# Editing a minibinder against a bacterial hemerythrin-like protein

The target was a bacterial hemerythrin-like domain-containing protein.

Target sequence: MLLKIGQRPDHGFDEPLGLLSDCHRRIEHFLKVLHLIVREAAGGPLTPAQASQFEGALAYFATAAPRHTADEEESLFPRLKRTGDQAARSLIETLERLEHDHTIADDHHRRVDTLARRWLTEGRLPAGDLAELRGRLSELESLYRAHITVEDEELFPAAARILSRDELRQIGQEMASRRLEPRS

Starting binder sequence: SEEEEEERKKLKLELAELFYQLENAKERLLMMKSSGEVDEKEIKEIKKEIAKLMKEIAKAIKKLA

Here is the predicted structure of the unmutated complex.
Amino acid sequence: MLLKIGQRPDHGFDEPLGLLSDCHRRIEHFLKVLHLIVREAAGGPLTPAQASQFEGALAYFATAAPRHTADEEESLFPRLKRTGDQAARSLIETLERLEHDHTIADDHHRRVDTLARRWLTEGRLPAGDLAELRGRLSELESLYRAHITVEDEELFPAAARILSRDELRQIGQEMASRRLEPRS
Amino acid sequence: SEEEEEERKKLKLELAELFYQLENAKERLLMMKSSGEVDEKEIKEIKKEIAKLMKEIAKAIKKLA
């Protein structure tokens, strides 16, 4: 199922795995927005529309994306780790790799945010900083492509088979509670 | 009371769902404006949805007060 541009997300907190997959479509979109702006403006002046889109994508990665990571690492992954047995050993290794991916992505996002906000403030970005920004975005694209594929095509279907309805309900409740907490 | 505590939990879940829908609507609006396929009618509908959600959020917050 694909989320069309402008359509409402298909899932709520009563379907937490679907909600997580919906978030992946947003991560993919906003990363493309960042790539496009960097390619089109090439470190030069940003149009008002480009600046607005840049700010929006940066805000997404500063707020909603960290909540998505917390949903996975604080609610979903711990429950999957608790069901681990000999047959699920490869699952544990997969979860550890996915958690490592989040750490790597966080570092890239911090630097992307710094460079992008400097560009927004100063109206241009020097060539050296632009080269770093492009490199960081390329690393994020490769990382997310592999990460999301594993989650959408392997992890979430496995979680749907492994976790009970009550466990899924609990995950959804925890996810909802995170949206009531102050964040950025 | 136990009934009051359950009603507050229910309202908090409703509020969380409303915040989620609002953030998603704002993201959908940004996605529409940032794409090459701009639909003016759909933009107007998303803006209406945002306004409705903000009113519903205000009502839910008032009930929790």

Every structure and binding outcome here came from a computed prediction, not a measurement.

Step 1. With K12E, A16L and K33R applied to the starting binder, predicted binding fell sharply. Binder A16 had rested against target A176 and L180, K12 had grazed L180, and the K33 backbone had hydrogen-bonded to target Q53. The variant could not be placed reliably, so contacts could not identify the cause.

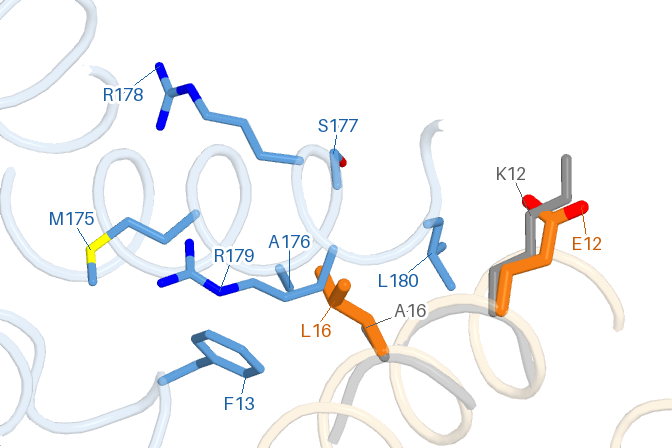
A16L and K12E overlaid on the earlier pose near target A176 and L180, with old side chains gray, new ones orange and target residues blue. In every panel, a dashed line is a polar contact in that particular model; only those that persist from model to model count as bonds in the text.

Step 2. A16K, Q21M, E27R and E42Q were predicted to impair binding severely. Binder E27 had formed a salt bridge with target R26, which an arginine might repel, while lysine brought charge to A16's nonpolar site. No dependable pose emerged to support either explanation.

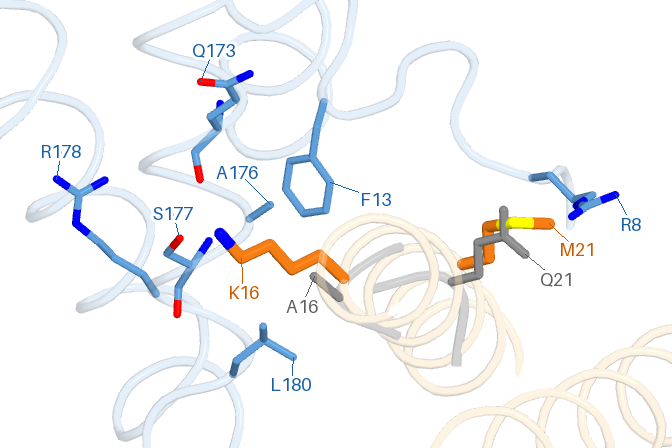
A16K and Q21M overlaid on the earlier pose near target R8, A176 and L180.

Step 3. When A16L and E17R were made, predicted binding was compromised. Leucine kept the alanine's contacts with target A176 and L180, and both new residues packed against target F13. However, binder Y20 lost F13 and binder L15 lost L180, suggesting that the added bulk displaced neighbouring contacts.

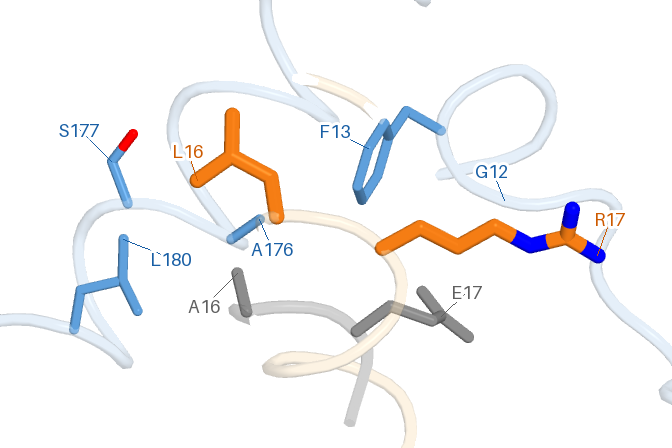
A16L and E17R beside target F13, A176 and L180.

Step 4. For this binder, A16I, E23W, N24W and E49Y greatly hindered modelled binding. The edits removed binder E49's salt bridge to target R8 and enlarged three residues on the first helix, including N24, which had touched target P9 and R26. Crowding was plausible, but no trustworthy pose remained.

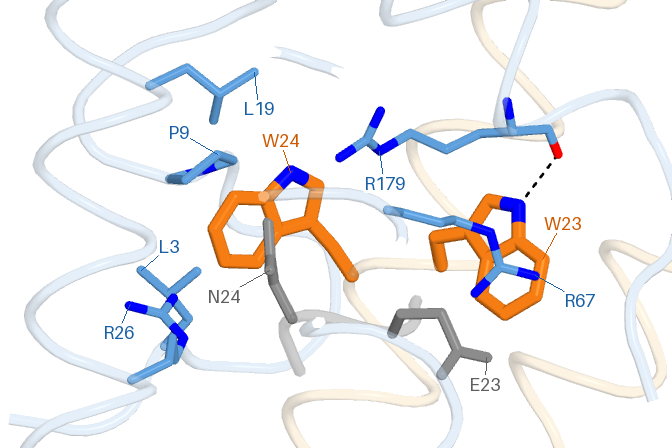
E23W and N24W near target P9, R26 and R67.

Step 5. Next came L30N, S34A and E42M, giving a looser predicted binder than the parent sequence, still the starting design. Binder L30 had packed against target F30 and G56, whereas asparagine only brushed G56. Alanine at 34 still touched target Q53 but lacked the hydroxyl that had bonded to target H29. Either loss could have mattered.

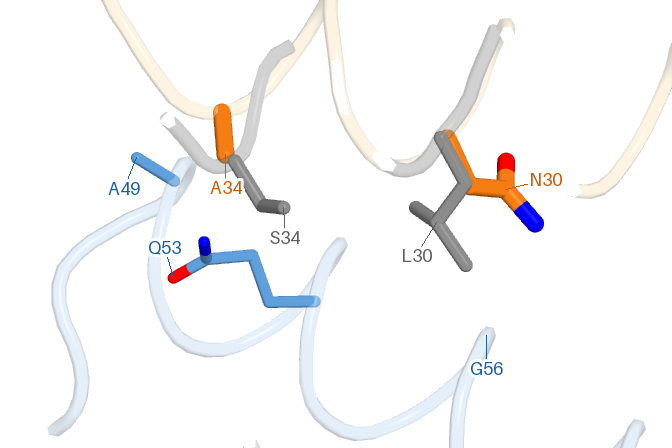
S34A and L30N near target Q53 and G56, with the old binder overlaid on the new pose.

Step 6. With L13M and F19L applied, predicted binding went up. Binder L13 had scarcely reached target A176, but the longer methionine lay against both Q173 and A176. Leucine at 19 gave up most of the phenylalanine's contact with target L180, while binder K12 settled against that residue. Methionine's reach may have helped, though neither edit was tested alone. This became the parent sequence.

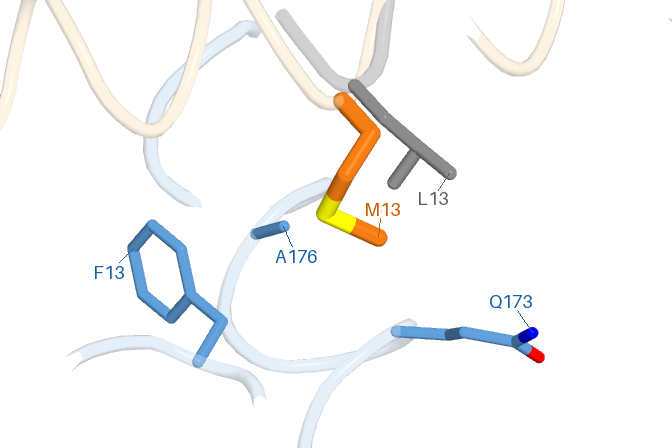
L13M beside target F13, Q173 and A176.

Step 7. K12V and M31Y were predicted to impair binding. Valine kept contact with target L180. Tyrosine stayed against target H29 but traded F30 for L3 and I5. Hydrogen bonds from binder N24 and S34 to target R26 and H29 disappeared, perhaps because the rigid ring fitted less easily than methionine.

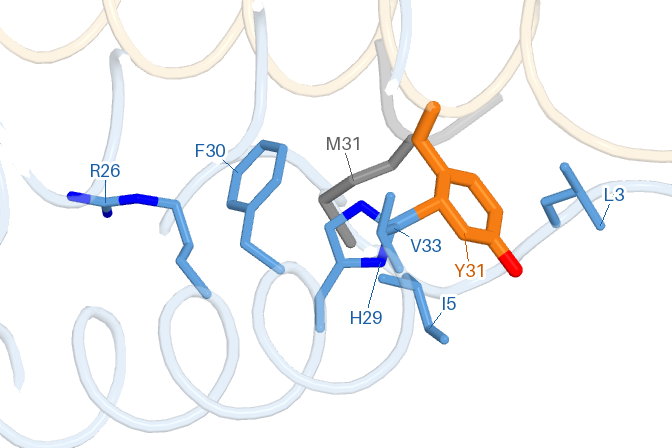
M31Y among target L3, I5, H29 and F30.

Step 8. Once A16L, L30F, K41R and E42K were made, expected binding was badly compromised. Binder K41 and E42 had made no lasting contact, while A16 and L30 had faced small target residues, A176 and G56, where room may have been limited. The variant's placement was too uncertain to confirm this.

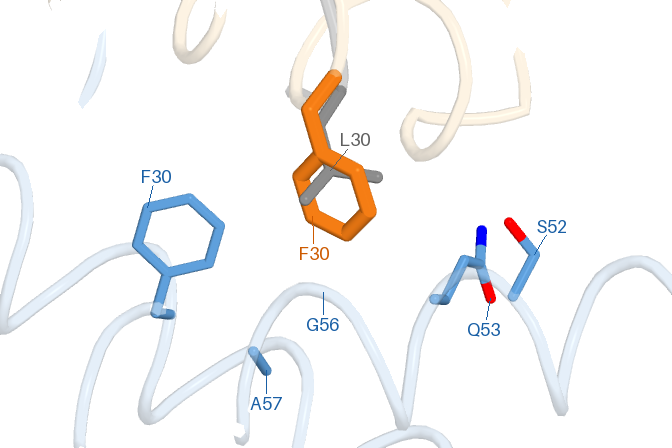
L30F near target F30, Q53 and G56.

Step 9. For this binder, E27K, M31F, S34D and E42F strongly hindered predicted binding. As in step 2, a positive residue replaced the glutamate paired with target R26, and no reliable pose survived. Repulsion was plausible, although the edits at 31 and 34 also altered two partners of target H29.

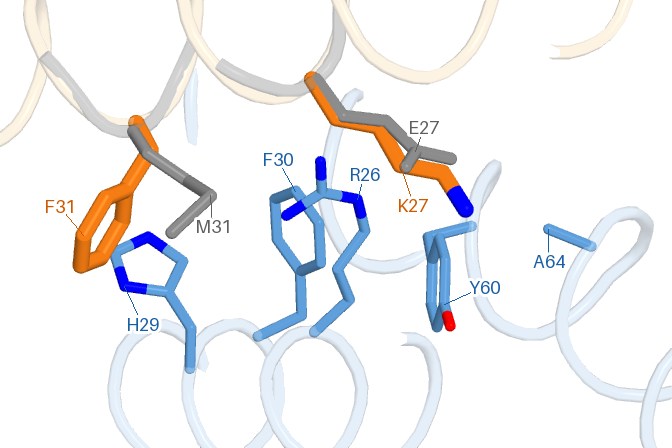
E27K and M31F overlaid on the earlier pose near target R26, H29 and F30.

Step 10. L15V, L30W and M31Y were evaluated together, and the result was predicted to bind more loosely than the parent sequence. Valine retained target L180, tryptophan swapped target G56 for Q53, and tyrosine again lost target F30. Binder M13 and E27 also lost packing, suggesting that the large rings disturbed the helix's seating.

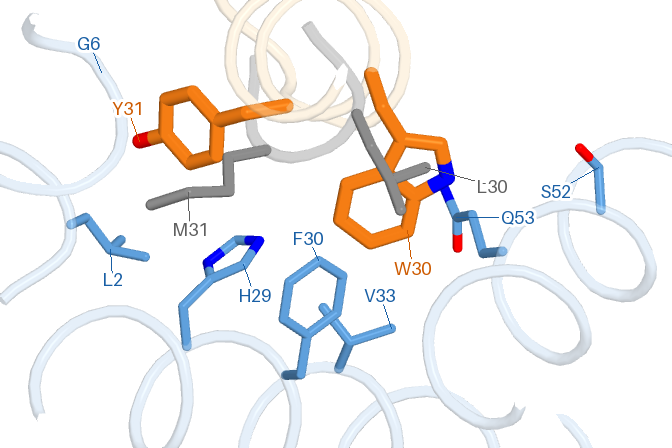
L30W and M31Y beside target H29, F30 and Q53.

Step 11. With R28K, E42L and I46R applied, predicted binding stayed about flat. Binder R28 had only skimmed target Q7 and R26. Lysine gained a salt bridge to target D10 but sat near the positive R26, effects that may have cancelled. Positions 42 and 46 stayed off the interface, and the edits were not kept.

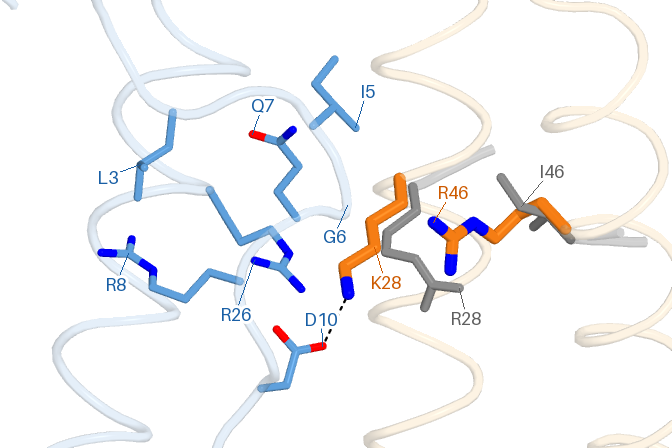
R28K and I46R with target Q7, D10 and R26.

Step 12. Y20Q, R28E and I46T were predicted to improve binding greatly. Glutamine preserved the tyrosine's packing against target F13 and L19, gave up P9 and added a hydrogen bond to target R179. Glutamate at 28 formed a salt bridge with target R26, complementing a charge that arginine and lysine had shared. Binder N24 switched its hydrogen bond from R26 to target D10, and T46 made no stable contact. All three edits entered the parent sequence.

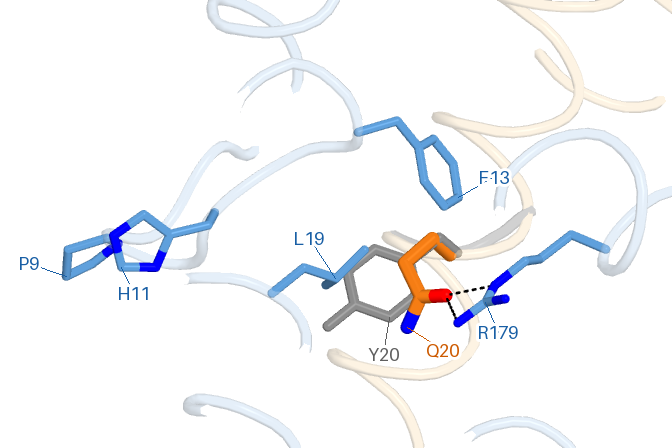
Y20Q among target F13, L19 and R179.

Step 13. When E27S, L30E, M32I and K48A were made, predicted binding improved. Serine still touched target R26 and F30 but lost the salt bridge and the contact with target Y60. Binder E30 packed against target F30 and G56, as leucine had. I32 grazed target I5, and A48 had no steady partner. The pose shifted and binder E23 met target A64, but the contacts did not clearly explain the gain. This became the parent sequence.

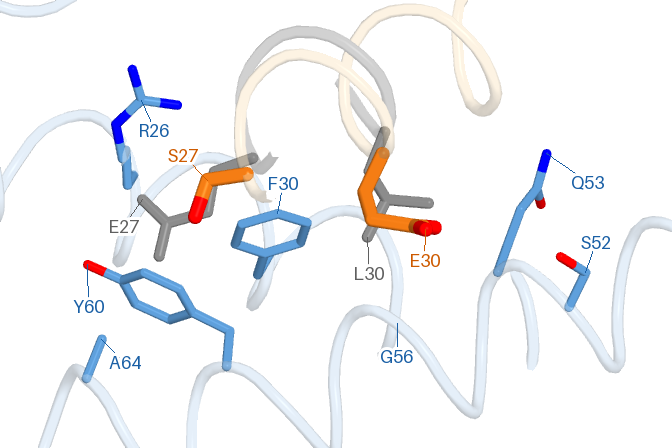
E27S and L30E near target R26, F30, G56 and Y60.

Step 14. For this binder, S27I, S34T and A51V hindered modelled binding. Isoleucine added target Y60, threonine added target V33 while keeping the H29 hydrogen bond, and V51 stayed clear. Yet binder E23 and E30 lost target A64 and G56, respectively, so the branched side chains may have gained contacts at their neighbours' expense.

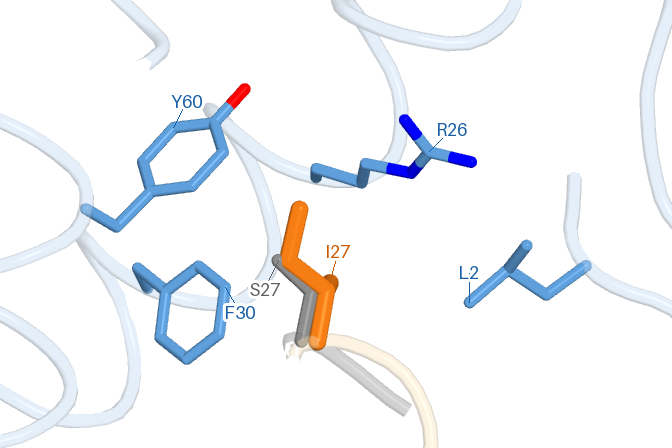
S27I beside target R26, F30 and Y60.

Step 15. Next came A16E and E17W, giving a far looser predicted binder than the parent sequence. Binder A16 had nestled among target F13, A176 and L180, an unlikely home for a carboxylate. E17 had hydrogen-bonded to the F13 backbone. Without a dependable pose, the two effects could not be separated.

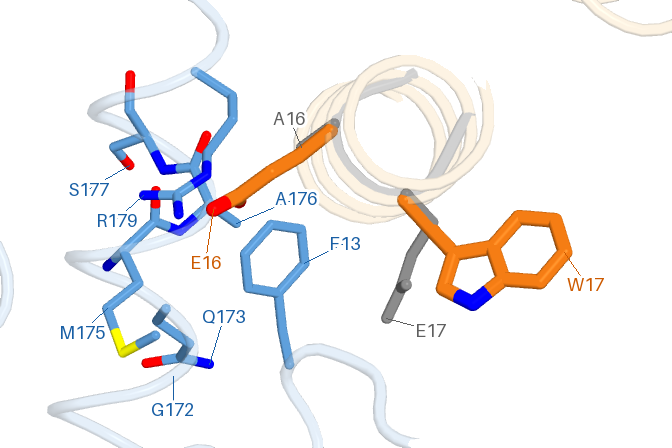
A16E and E17W overlaid on the earlier pose near target F13, A176 and R179.

Step 16. With Q20Y and S34L applied, predicted binding dropped steeply. Tyrosine still packed against target F13 and L19, and leucine touched target V33 and Q53, but the hydrogen bonds to target R179 and H29 were gone. Alongside step 12, this suggested that packing alone was a poor substitute for those bonds.

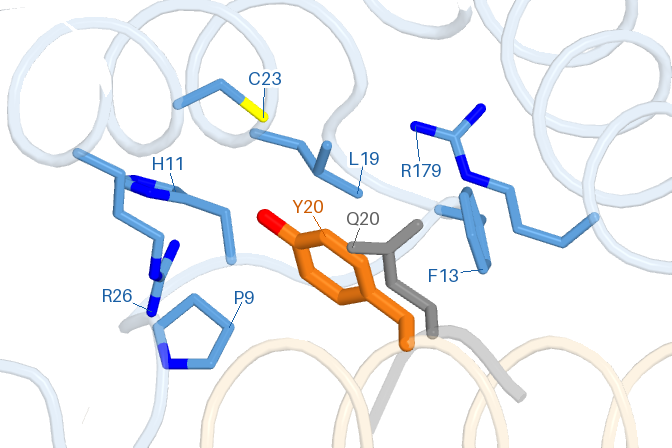
Q20Y among target F13, L19 and R179.

Step 17. E23R, E30K and I32Y severely impaired computed binding. Binder E23 had formed a salt bridge with target R67, which arginine would be expected to repel. Lysine reversed another charge beside target F30 and G56, and tyrosine added bulk near target I5. No credible pose remained to show which mattered.

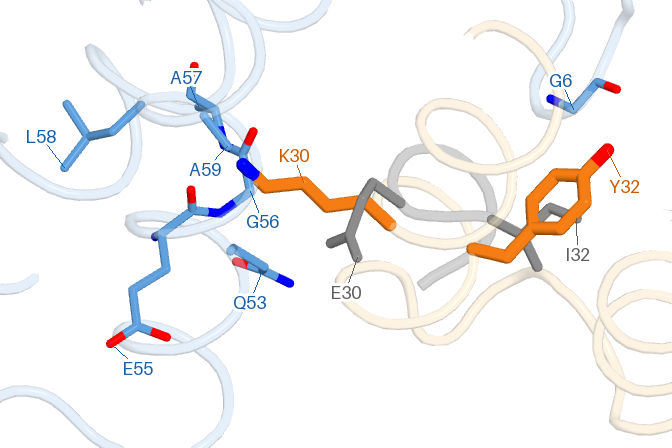
E30K and I32Y overlaid on the earlier pose near target Q53, E55 and G56.

The best design came from step 13 and was predicted to bind far better than the start. It carried L13M, F19L, Y20Q, E27S, R28E, L30E, M32I, I46T and K48A.

Final sequence: SEEEEEERKKLKMELAELLQQLENAKSELEMIKSSGEVDEKEIKETKAEIAKLMKEIAKAIKKLA

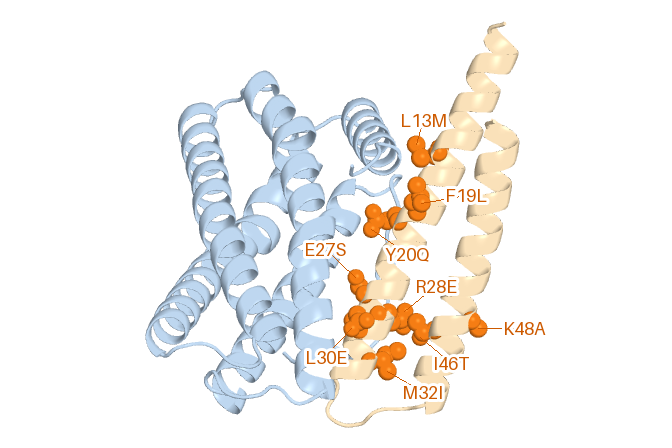
The final complex, with the target pale blue, the binder pale orange and side chains that differ from the start as orange spheres.

The predictions favored an interface carried by the binder's first helix, though edits always came in groups, so each preference remained an inference. Around target F13, A176 and L180, they favored a flexible methionine at binder position 13 and a small alanine at 16, supported by K12, L15 and E17. Further along, they favored polar partners: glutamine at 20 for target R179, glutamates at 23 and 28 toward target R67 and R26, and serine at 34 for target H29. The salt bridge from 28 did not persist in the final pose. Near target H29 and F30, the preferred combination was binder S27, E30 and M31.

The changes to avoid were those seen only in weaker predicted binders: anything larger than alanine at 16, positive charge at 23, 27 or 30, aromatic rings at 30 or 31, and replacing the serine at 34.